How does a binder grip a patch where greasy side chains lie among charged ones and exposed backbone? Covering hydrocarbon pays, but taking water away from a polar group is costly unless the binder supplies a new partner. That is the problem posed by this site on UbiT, a ubiquinone anaerobic biosynthesis accessory factor from Pseudidiomarina, and the binder is a nanobody. Every structure and every shift in binding described here comes from computation, with no measurement to confirm it.

Target: MVIPKVVEQLPAVTKACLRYTPDALIAASMSAAMNQILRHELRRGEFAFLQHRWVRVQVTDLDFSFYVSVAADEARPRLQVSVREQAADVTMRGEMPSLLLMISNKVDPDTLFFRRKLLIAGDTELGLQIKNLLDTIELKERLPGFLYRLSDQVAEQILTQQSLTGVN

Starting nanobody: QVQLQESGGGLVQPGGSLRLSCAASGLTGDVYGMSWYRQAPGKERELVATTDSFDGSTQYADSVKGRFTISRDNAKNTVSLQMNSLKPEDTAVYYCNLLLMEGGSLKIYWGQGTQVTVSS

Co-folded model of the target and the binder:
Amino acid sequence: MVIPKVVEQLPAVTKACLRYTPDALIAASMSAAMNQILRHELRRGEFAFLQHRWVRVQVTDLDFSFYVSVAADEARPRLQVSVREQAADVTMRGEMPSLLLMISNKVDPDTLFFRRKLLIAGDTELGLQIKNLLDTIELKERLPGFLYRLSDQVAEQILTQQSLTGVN
Amino acid sequence: QVQLQESGGGLVQPGGSLRLSCAASGLTGDVYGMSWYRQAPGKERELVATTDSFDGSTQYADSVKGRFTISRDNAKNTVSLQMNSLKPEDTAVYYCNLLLMEGGSLKIYWGQGTQVTVSS
């Protein structure tokens, strides 16, 4: 039940929302969400390779970047999120629709890299580790069923609008 | 079979220069990036220099900025590392690294390594 025009305007709306939201609130909200969604991988130590390393996620159509690392607590590791510009060991770069396709499991992430919709710059070994870990995470098992179905419909509409099927 | 062959390592006195080279052969896809890493005894492997296939940008470890220069010959699928003003702390095995789009998947390939020793 996803309206195509709403999906086409999603980046512009998101960019406007980010502009009017304080940085601290954005960072705290993203940190809370990411730590909740990824709690099992964090407890299993699967993000240990990020300790003392920073990943920049550059969302080019939103003119927005966020930075992720892992703060290791002896009892529970946590993801740290910053939205203030800083140095990073690796940058993963793309437009919001492409990043949504990657996390939705609608498109193999390698296809997005093959078509230059997503790019890795910097420490490429670190970047590939991140990509491969994210590839193992299925949002279907992490979201309430309604939210997953909505995200799935949005990703289907993005895929159709960007004409990614059959492109070579 | 994809193979990376490093060359140019050796023994050099402090303040000297070396040029490392890495030639890629057996490529089955598009090269996304080539990089140099190094590993000193008892330390973890670290990135030294990398070049981006998309916009040609380069990135260097802080410890080598201004002294090392990475360059790439796309026609020969060769990456080089010019190392000037070498210091004893640059002593390590230097590895070539290739990020390749092969069969629709991104894959990393490593060379065997070439030893660089900076000593009197």

Residues are numbered sequentially along each chain, not by an antibody scheme. Each candidate is built on, and compared with, the current lead, which at first is the starting nanobody.

Q: The binder's Asp52, in CDR2, only grazes the target's Arg93 and Ala121. What does D52L do?

A: It is expected to enhance affinity, and this candidate becomes the current lead. Leu52 merely brushes the target's Ile120, but the binder's Tyr32 shifts, giving up target Arg116 and a hydrogen bond to the Phe113 backbone for one to the Ile120 backbone. Removing a poorly paired charge may let the binder settle against this strand.

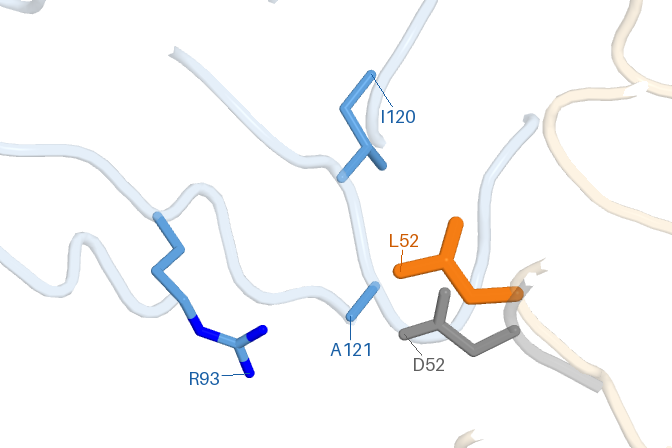
D52L is shown beside Arg93, Ile120 and Ala121, with the old side chain gray, the new one orange and target residues blue. Throughout, dashed lines are the polar contacts of just the one model drawn; the description keeps to bonds found in a majority of the models.

Q: Tyr32, in CDR1, now lies against the target's Leu119 and hydrogen-bonds to the Ile120 backbone. How does Y32L fare?

A: The swap is expected to reduce affinity sharply. No reliable bound arrangement emerges. Leucine has neither the ring nor the hydroxyl, so it probably cannot both cover the strand and bond to it.

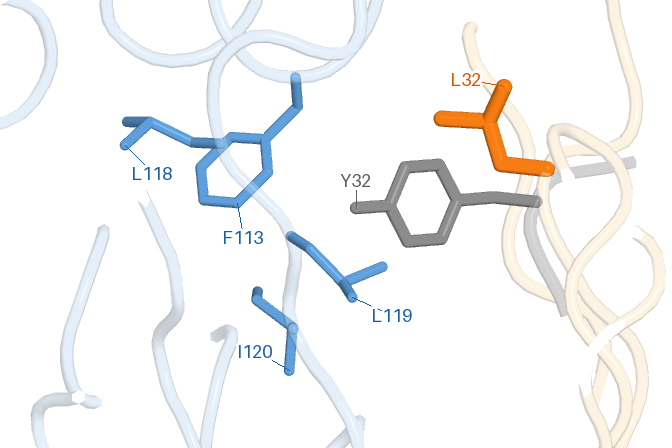
Y32L is shown with target Phe113, Leu118, Leu119 and Ile120.

Q: In CDR3, Leu106 rests on the target's Phe113 and Leu128. What follows from L106I?

A: A large reduction in affinity is expected, and the model cannot place the binder with confidence. Isoleucine is just as greasy but branches nearer the backbone, which may be an awkward shape here.

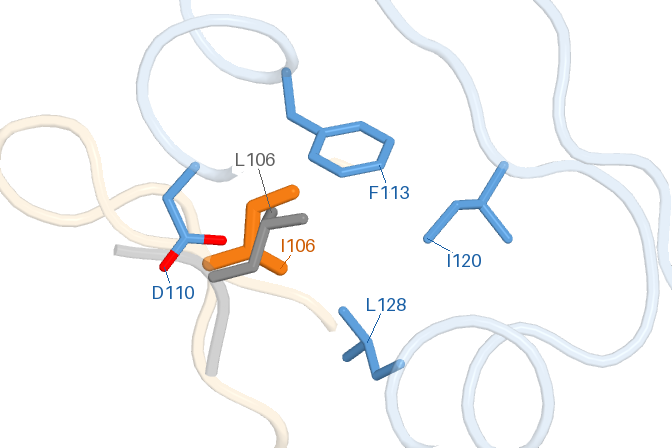
L106I is shown with target Asp110, Phe113, Ile120 and Leu128.

Q: Gly104, in CDR3, lightly touches the target's Asp110 and Thr111. What is the effect of G104Y?

A: Expected affinity is about unchanged, so the glycine stays. Tyr104 does lean on the target's Phe114, but that gain may be offset by the loss of glycine's backbone freedom.

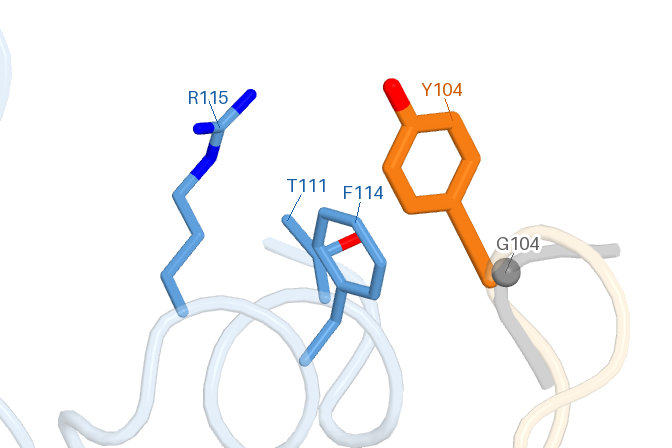
G104Y is shown with target Thr111, Phe114 and Arg115.

Q: Ser35 in CDR1 grazes the target's Thr124, and Leu99 in CDR3 sits against it. What happens with S35T and L99W together?

A: The pair is expected to reduce affinity greatly. The complex has no dependable geometry. Both swaps add bulk near the same threonine, so crowding is plausible, though neither can be singled out.

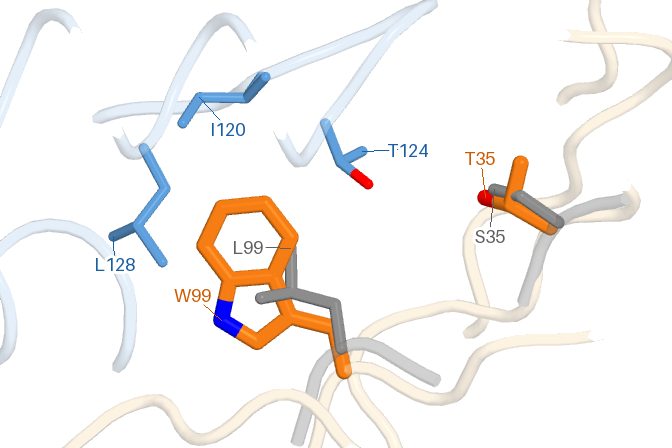
L99W and S35T are shown with target Ile120, Thr124 and Leu128.

Q: Asn97, at the base of CDR3, also has faint contact with target Thr124. Where does N97R lead?

A: Affinity is expected to fall steeply. With no trustworthy pose to inspect, one can only infer that a long, charged side chain is hard to accommodate here.

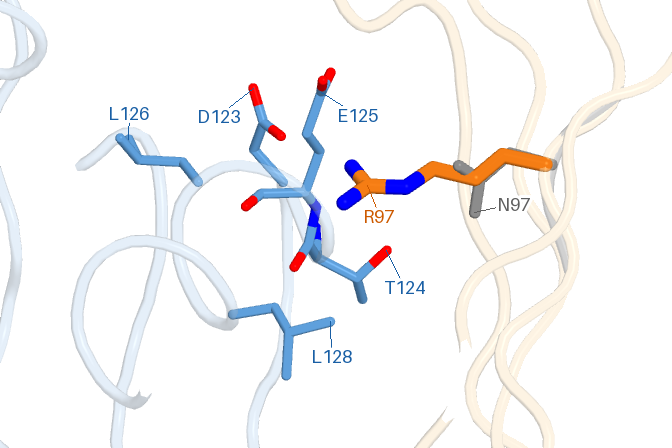
N97R is laid onto the current lead's pose, near target Asp123, Thr124, Glu125 and Leu128.

Q: Gly33 in CDR1 has no lasting contact with the target, while Leu106 meets its Phe113 and Leu128. What do G33S and L106M do?

A: Together they are expected to enhance affinity, and both enter the current lead. Ser33 skims target Thr124. Met106 keeps the leucine's partners, extends to Asp110 and Lys131, and hydrogen-bonds to Asp110 through its backbone, although the binder's Met101 loses Phe113. A flexible, unbranched chain seems to suit this spot, but the credit belongs to the pair.

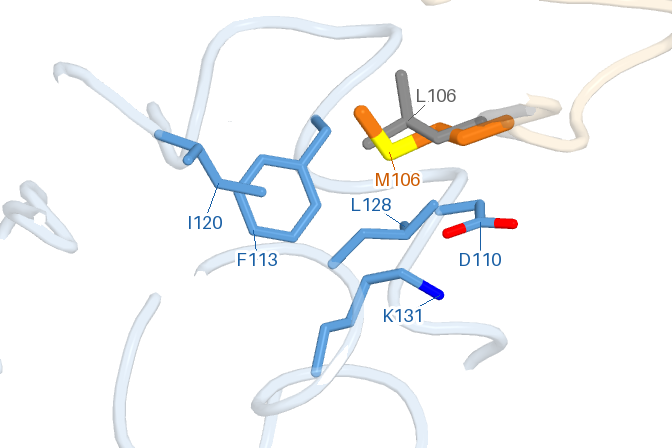
L106M is shown with target Asp110, Phe113, Ile120, Leu128 and Lys131.

Q: Leu52 by now nestles against the target's Leu119 and Ala121, and Ser105 in CDR3 brushes Asp110. How do L52F and S105V fare?

A: This candidate is expected to reduce affinity severely. Phe52 lands on target Thr124 instead, Val105 finds no stable partner, and the binder's Thr50 leaves Gly122. The ring may be too big to lie along the strand, though the valine could also contribute.

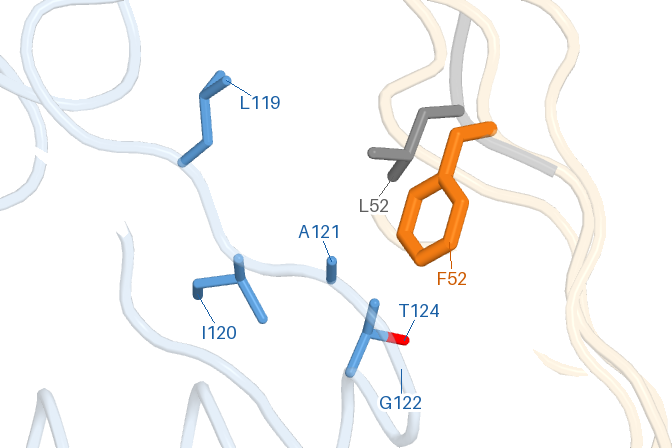
L52F is shown with target Leu119, Ile120, Ala121, Gly122 and Thr124.

Q: Ile108, in CDR3, contacts the target's Glu125 and Leu128. What comes of I108R?

A: No appreciable change in affinity is expected, and the swap is not kept. Arg108 retains both contacts and forms a salt bridge with Glu125, but the binder's Met106 stops packing against Asp110 and Lys131. The gain and the loss may cancel.

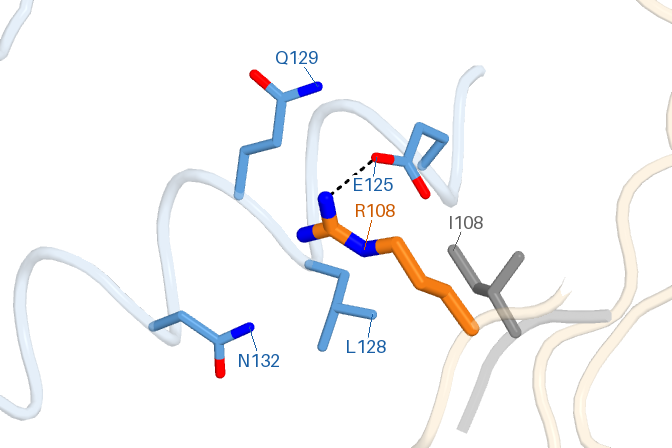
I108R is shown with target Glu125, Leu128, Gln129 and Asn132.

Q: Ser105 makes only glancing contact with the target's Asp110. What does S105K do?

A: The swap is expected to enhance affinity and joins the current lead. Lys105 lies along Asp110 and forms a salt bridge with the target's Asp108. A positive charge likely complements this acidic corner, and it comes without displacing other contacts.

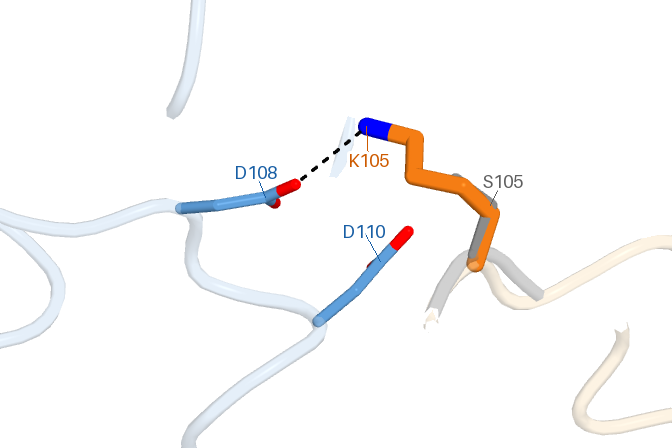
S105K is shown with target Asp108 and Asp110.

Q: Met106 touches the target's Asp110, Phe113, Leu128 and Lys131, with a backbone hydrogen bond to Asp110. How does M106F compare?

A: It is expected to reduce affinity, so methionine remains. Phe106 has the same partners and the same hydrogen bond, so the contacts do not explain the drop. A rigid ring may simply fit less comfortably.

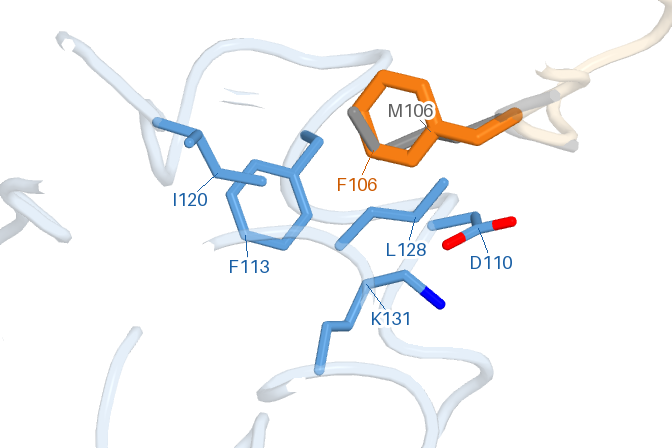
M106F is shown with target Asp110, Phe113, Ile120, Leu128 and Lys131.

Q: In CDR3, Met101 rests on the target's Phe114, and Ile108 on Glu125 and Leu128. What results from M101F with I108L?

A: Enhanced affinity is expected, and both swaps are carried forward. Phe101 spans target Phe113 and Phe114, Leu108 keeps only Glu125, and the binder's Gln59 comes up against Gly122. Packing among aromatic rings is an appealing explanation, but the two swaps are not separated.

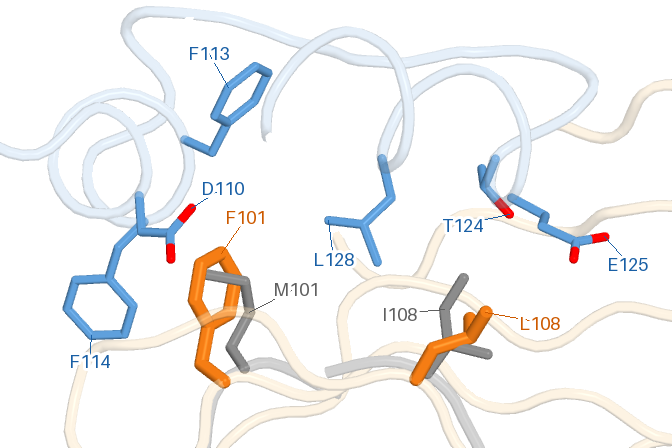
M101F and I108L are shown with target Phe113, Phe114, Glu125 and Leu128.

Q: Phe54, in CDR2, covers the target's Arg116 and Leu119. What is the effect of F54I?

A: Affinity is expected to stay much the same, and the current lead keeps its phenylalanine. Ile54 holds Arg116 but not Leu119, suggesting that the latter contact adds little.

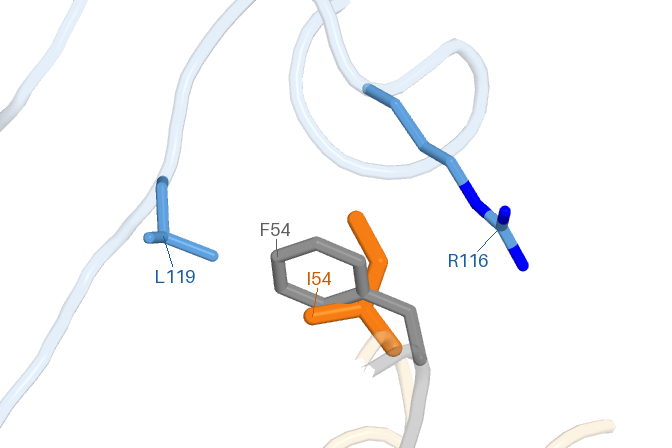
F54I is shown with target Arg116 and Leu119.

Q: Ser33 skims the target's Thr124, and Leu99 now sits against Leu128. What about S33A with L99Y?

A: The combination is expected to reduce affinity greatly. Ala33 still skims Thr124, while Tyr99 packs against Thr124 and Leu128 and hydrogen-bonds to the Thr124 backbone. Yet the binder's Tyr32, Met106 and Leu108 lose their packing on target Ile120, Lys131 and Glu125, respectively. The ring may wedge the surfaces apart, though losing the serine could matter too.

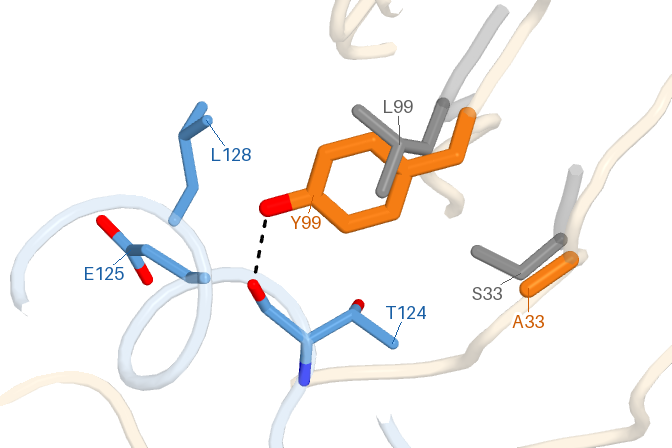
L99Y and S33A are shown with target Thr124, Glu125 and Leu128.

Q: Tyr32 lies on the target's Leu119 and Ile120, bonding to the Ile120 backbone, and Phe101 covers Phe113 and Phe114. How do Y32L and F101M fare?

A: A steep loss of affinity is expected. Met101 still reaches both rings, but Leu32 has no persistent contact. The binder's Leu99 picks up target Thr124, and Gln59 leaves Gly122. Since Y32L alone was similarly damaging, it is the likelier cause.

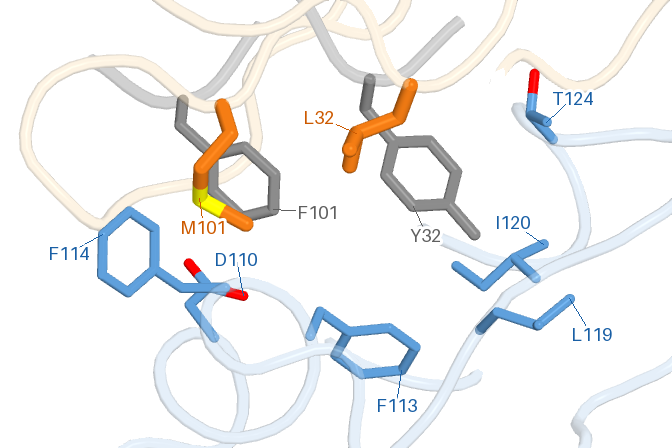
F101M and Y32L are shown with target Phe113, Phe114, Leu119 and Ile120.

Q: Phe54 still lies across the target's Arg116 and Leu119. What does F54V do?

A: Expected affinity hardly moves, and the swap is set aside. Like isoleucine, Val54 touches just Arg116, so a modest hydrophobic side chain appears sufficient.

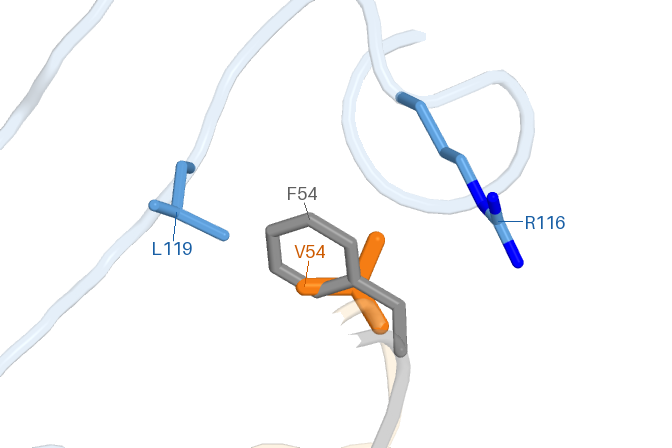
F54V is shown with target Arg116 and Leu119.

Q: Leu99 contacts the target's Leu128, and Leu108 its Glu125. What follows from L99F with L108A?

A: These swaps are expected to reduce affinity. Phe99 spreads over Thr124, Glu125 and Leu128, while Ala108 scarcely reaches the last two. The binder's Gln59 gains target Ala121, but Arg45 loses its salt bridge to Glu125 and Met106 loses Lys131. Either crowding by the ring or a gap left by alanine could be responsible.

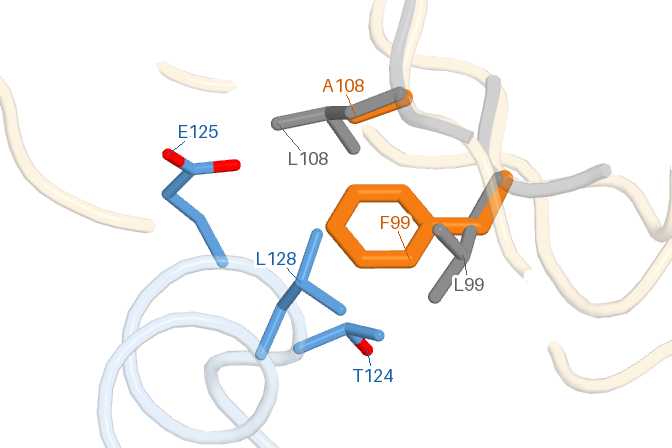
L99F and L108A are shown with target Thr124, Glu125 and Leu128.

Q: Phe101 meets the target's Phe113 and Phe114, and Leu108 meets Glu125. How do F101T and L108M compare?

A: The candidate is expected to reduce affinity. Met108 broadens its reach to Thr124 and Leu128, but Thr101 keeps only Phe114, and the binder's Tyr32 no longer packs on Ile120. Threonine is probably too small to cover both rings, although methionine may share the blame.

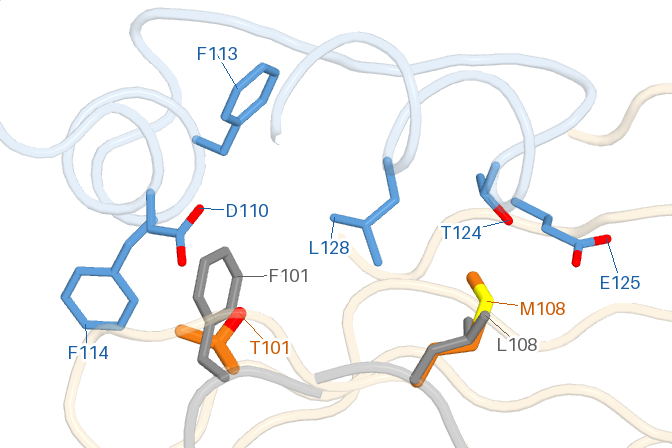
L108M and F101T are shown with target Phe113, Phe114, Thr124, Glu125 and Leu128.

The best design overall carries G33S, D52L, M101F, S105K, L106M and I108L. It is expected to enhance affinity greatly over the starting nanobody, and its interface is modelled with confidence.

Final nanobody: QVQLQESGGGLVQPGGSLRLSCAASGLTGDVYSMSWYRQAPGKERELVATTLSFDGSTQYADSVKGRFTISRDNAKNTVSLQMNSLKPEDTAVYYCNLLLFEGGKMKLYWGQGTQVTVSS

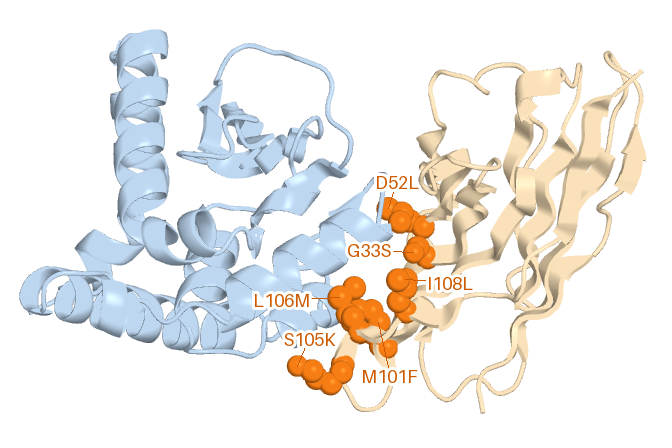
The final complex is shown with the target pale blue, the binder pale orange and the side chains that differ from the start as orange spheres.

For this target, the predictions favor hydrophobic cover of the right shape, with polar partners alongside. On the target's Leu119 to Ala121 strand, they favor tyrosine at binder position 32, for its packing and its bond to the backbone, and leucine at 52. Position 54 accepts large or small hydrophobic residues. On the target's helices, they favor methionine at 106 against Phe113 and Leu128, leucine at 99 against Leu128, and phenylalanine at 101 across Phe113 and Phe114, though the swaps that introduced Met106 and Phe101 each came paired with another.

The target's acidic groups need partners too. Binder Lys105 pairs with Asp108 and Asp110 in the final model. The framework, never varied here, supplies Tyr37 to bond with Asp123 and the Glu125 backbone, Arg45 to pair with Glu125, and Leu47 and Trp110 for packing, while Thr50 and Gln59 in CDR2 bond to the target's Gly122 backbone.

The predictions argue against leucine at 32, isoleucine or phenylalanine at 106, and arginine at 97. They also counsel caution with aromatic rings at 52 and 99, which appear only in losing pairs of swaps. A new contact or salt bridge is no assurance of higher predicted affinity, especially when neighboring binder residues lose their hold.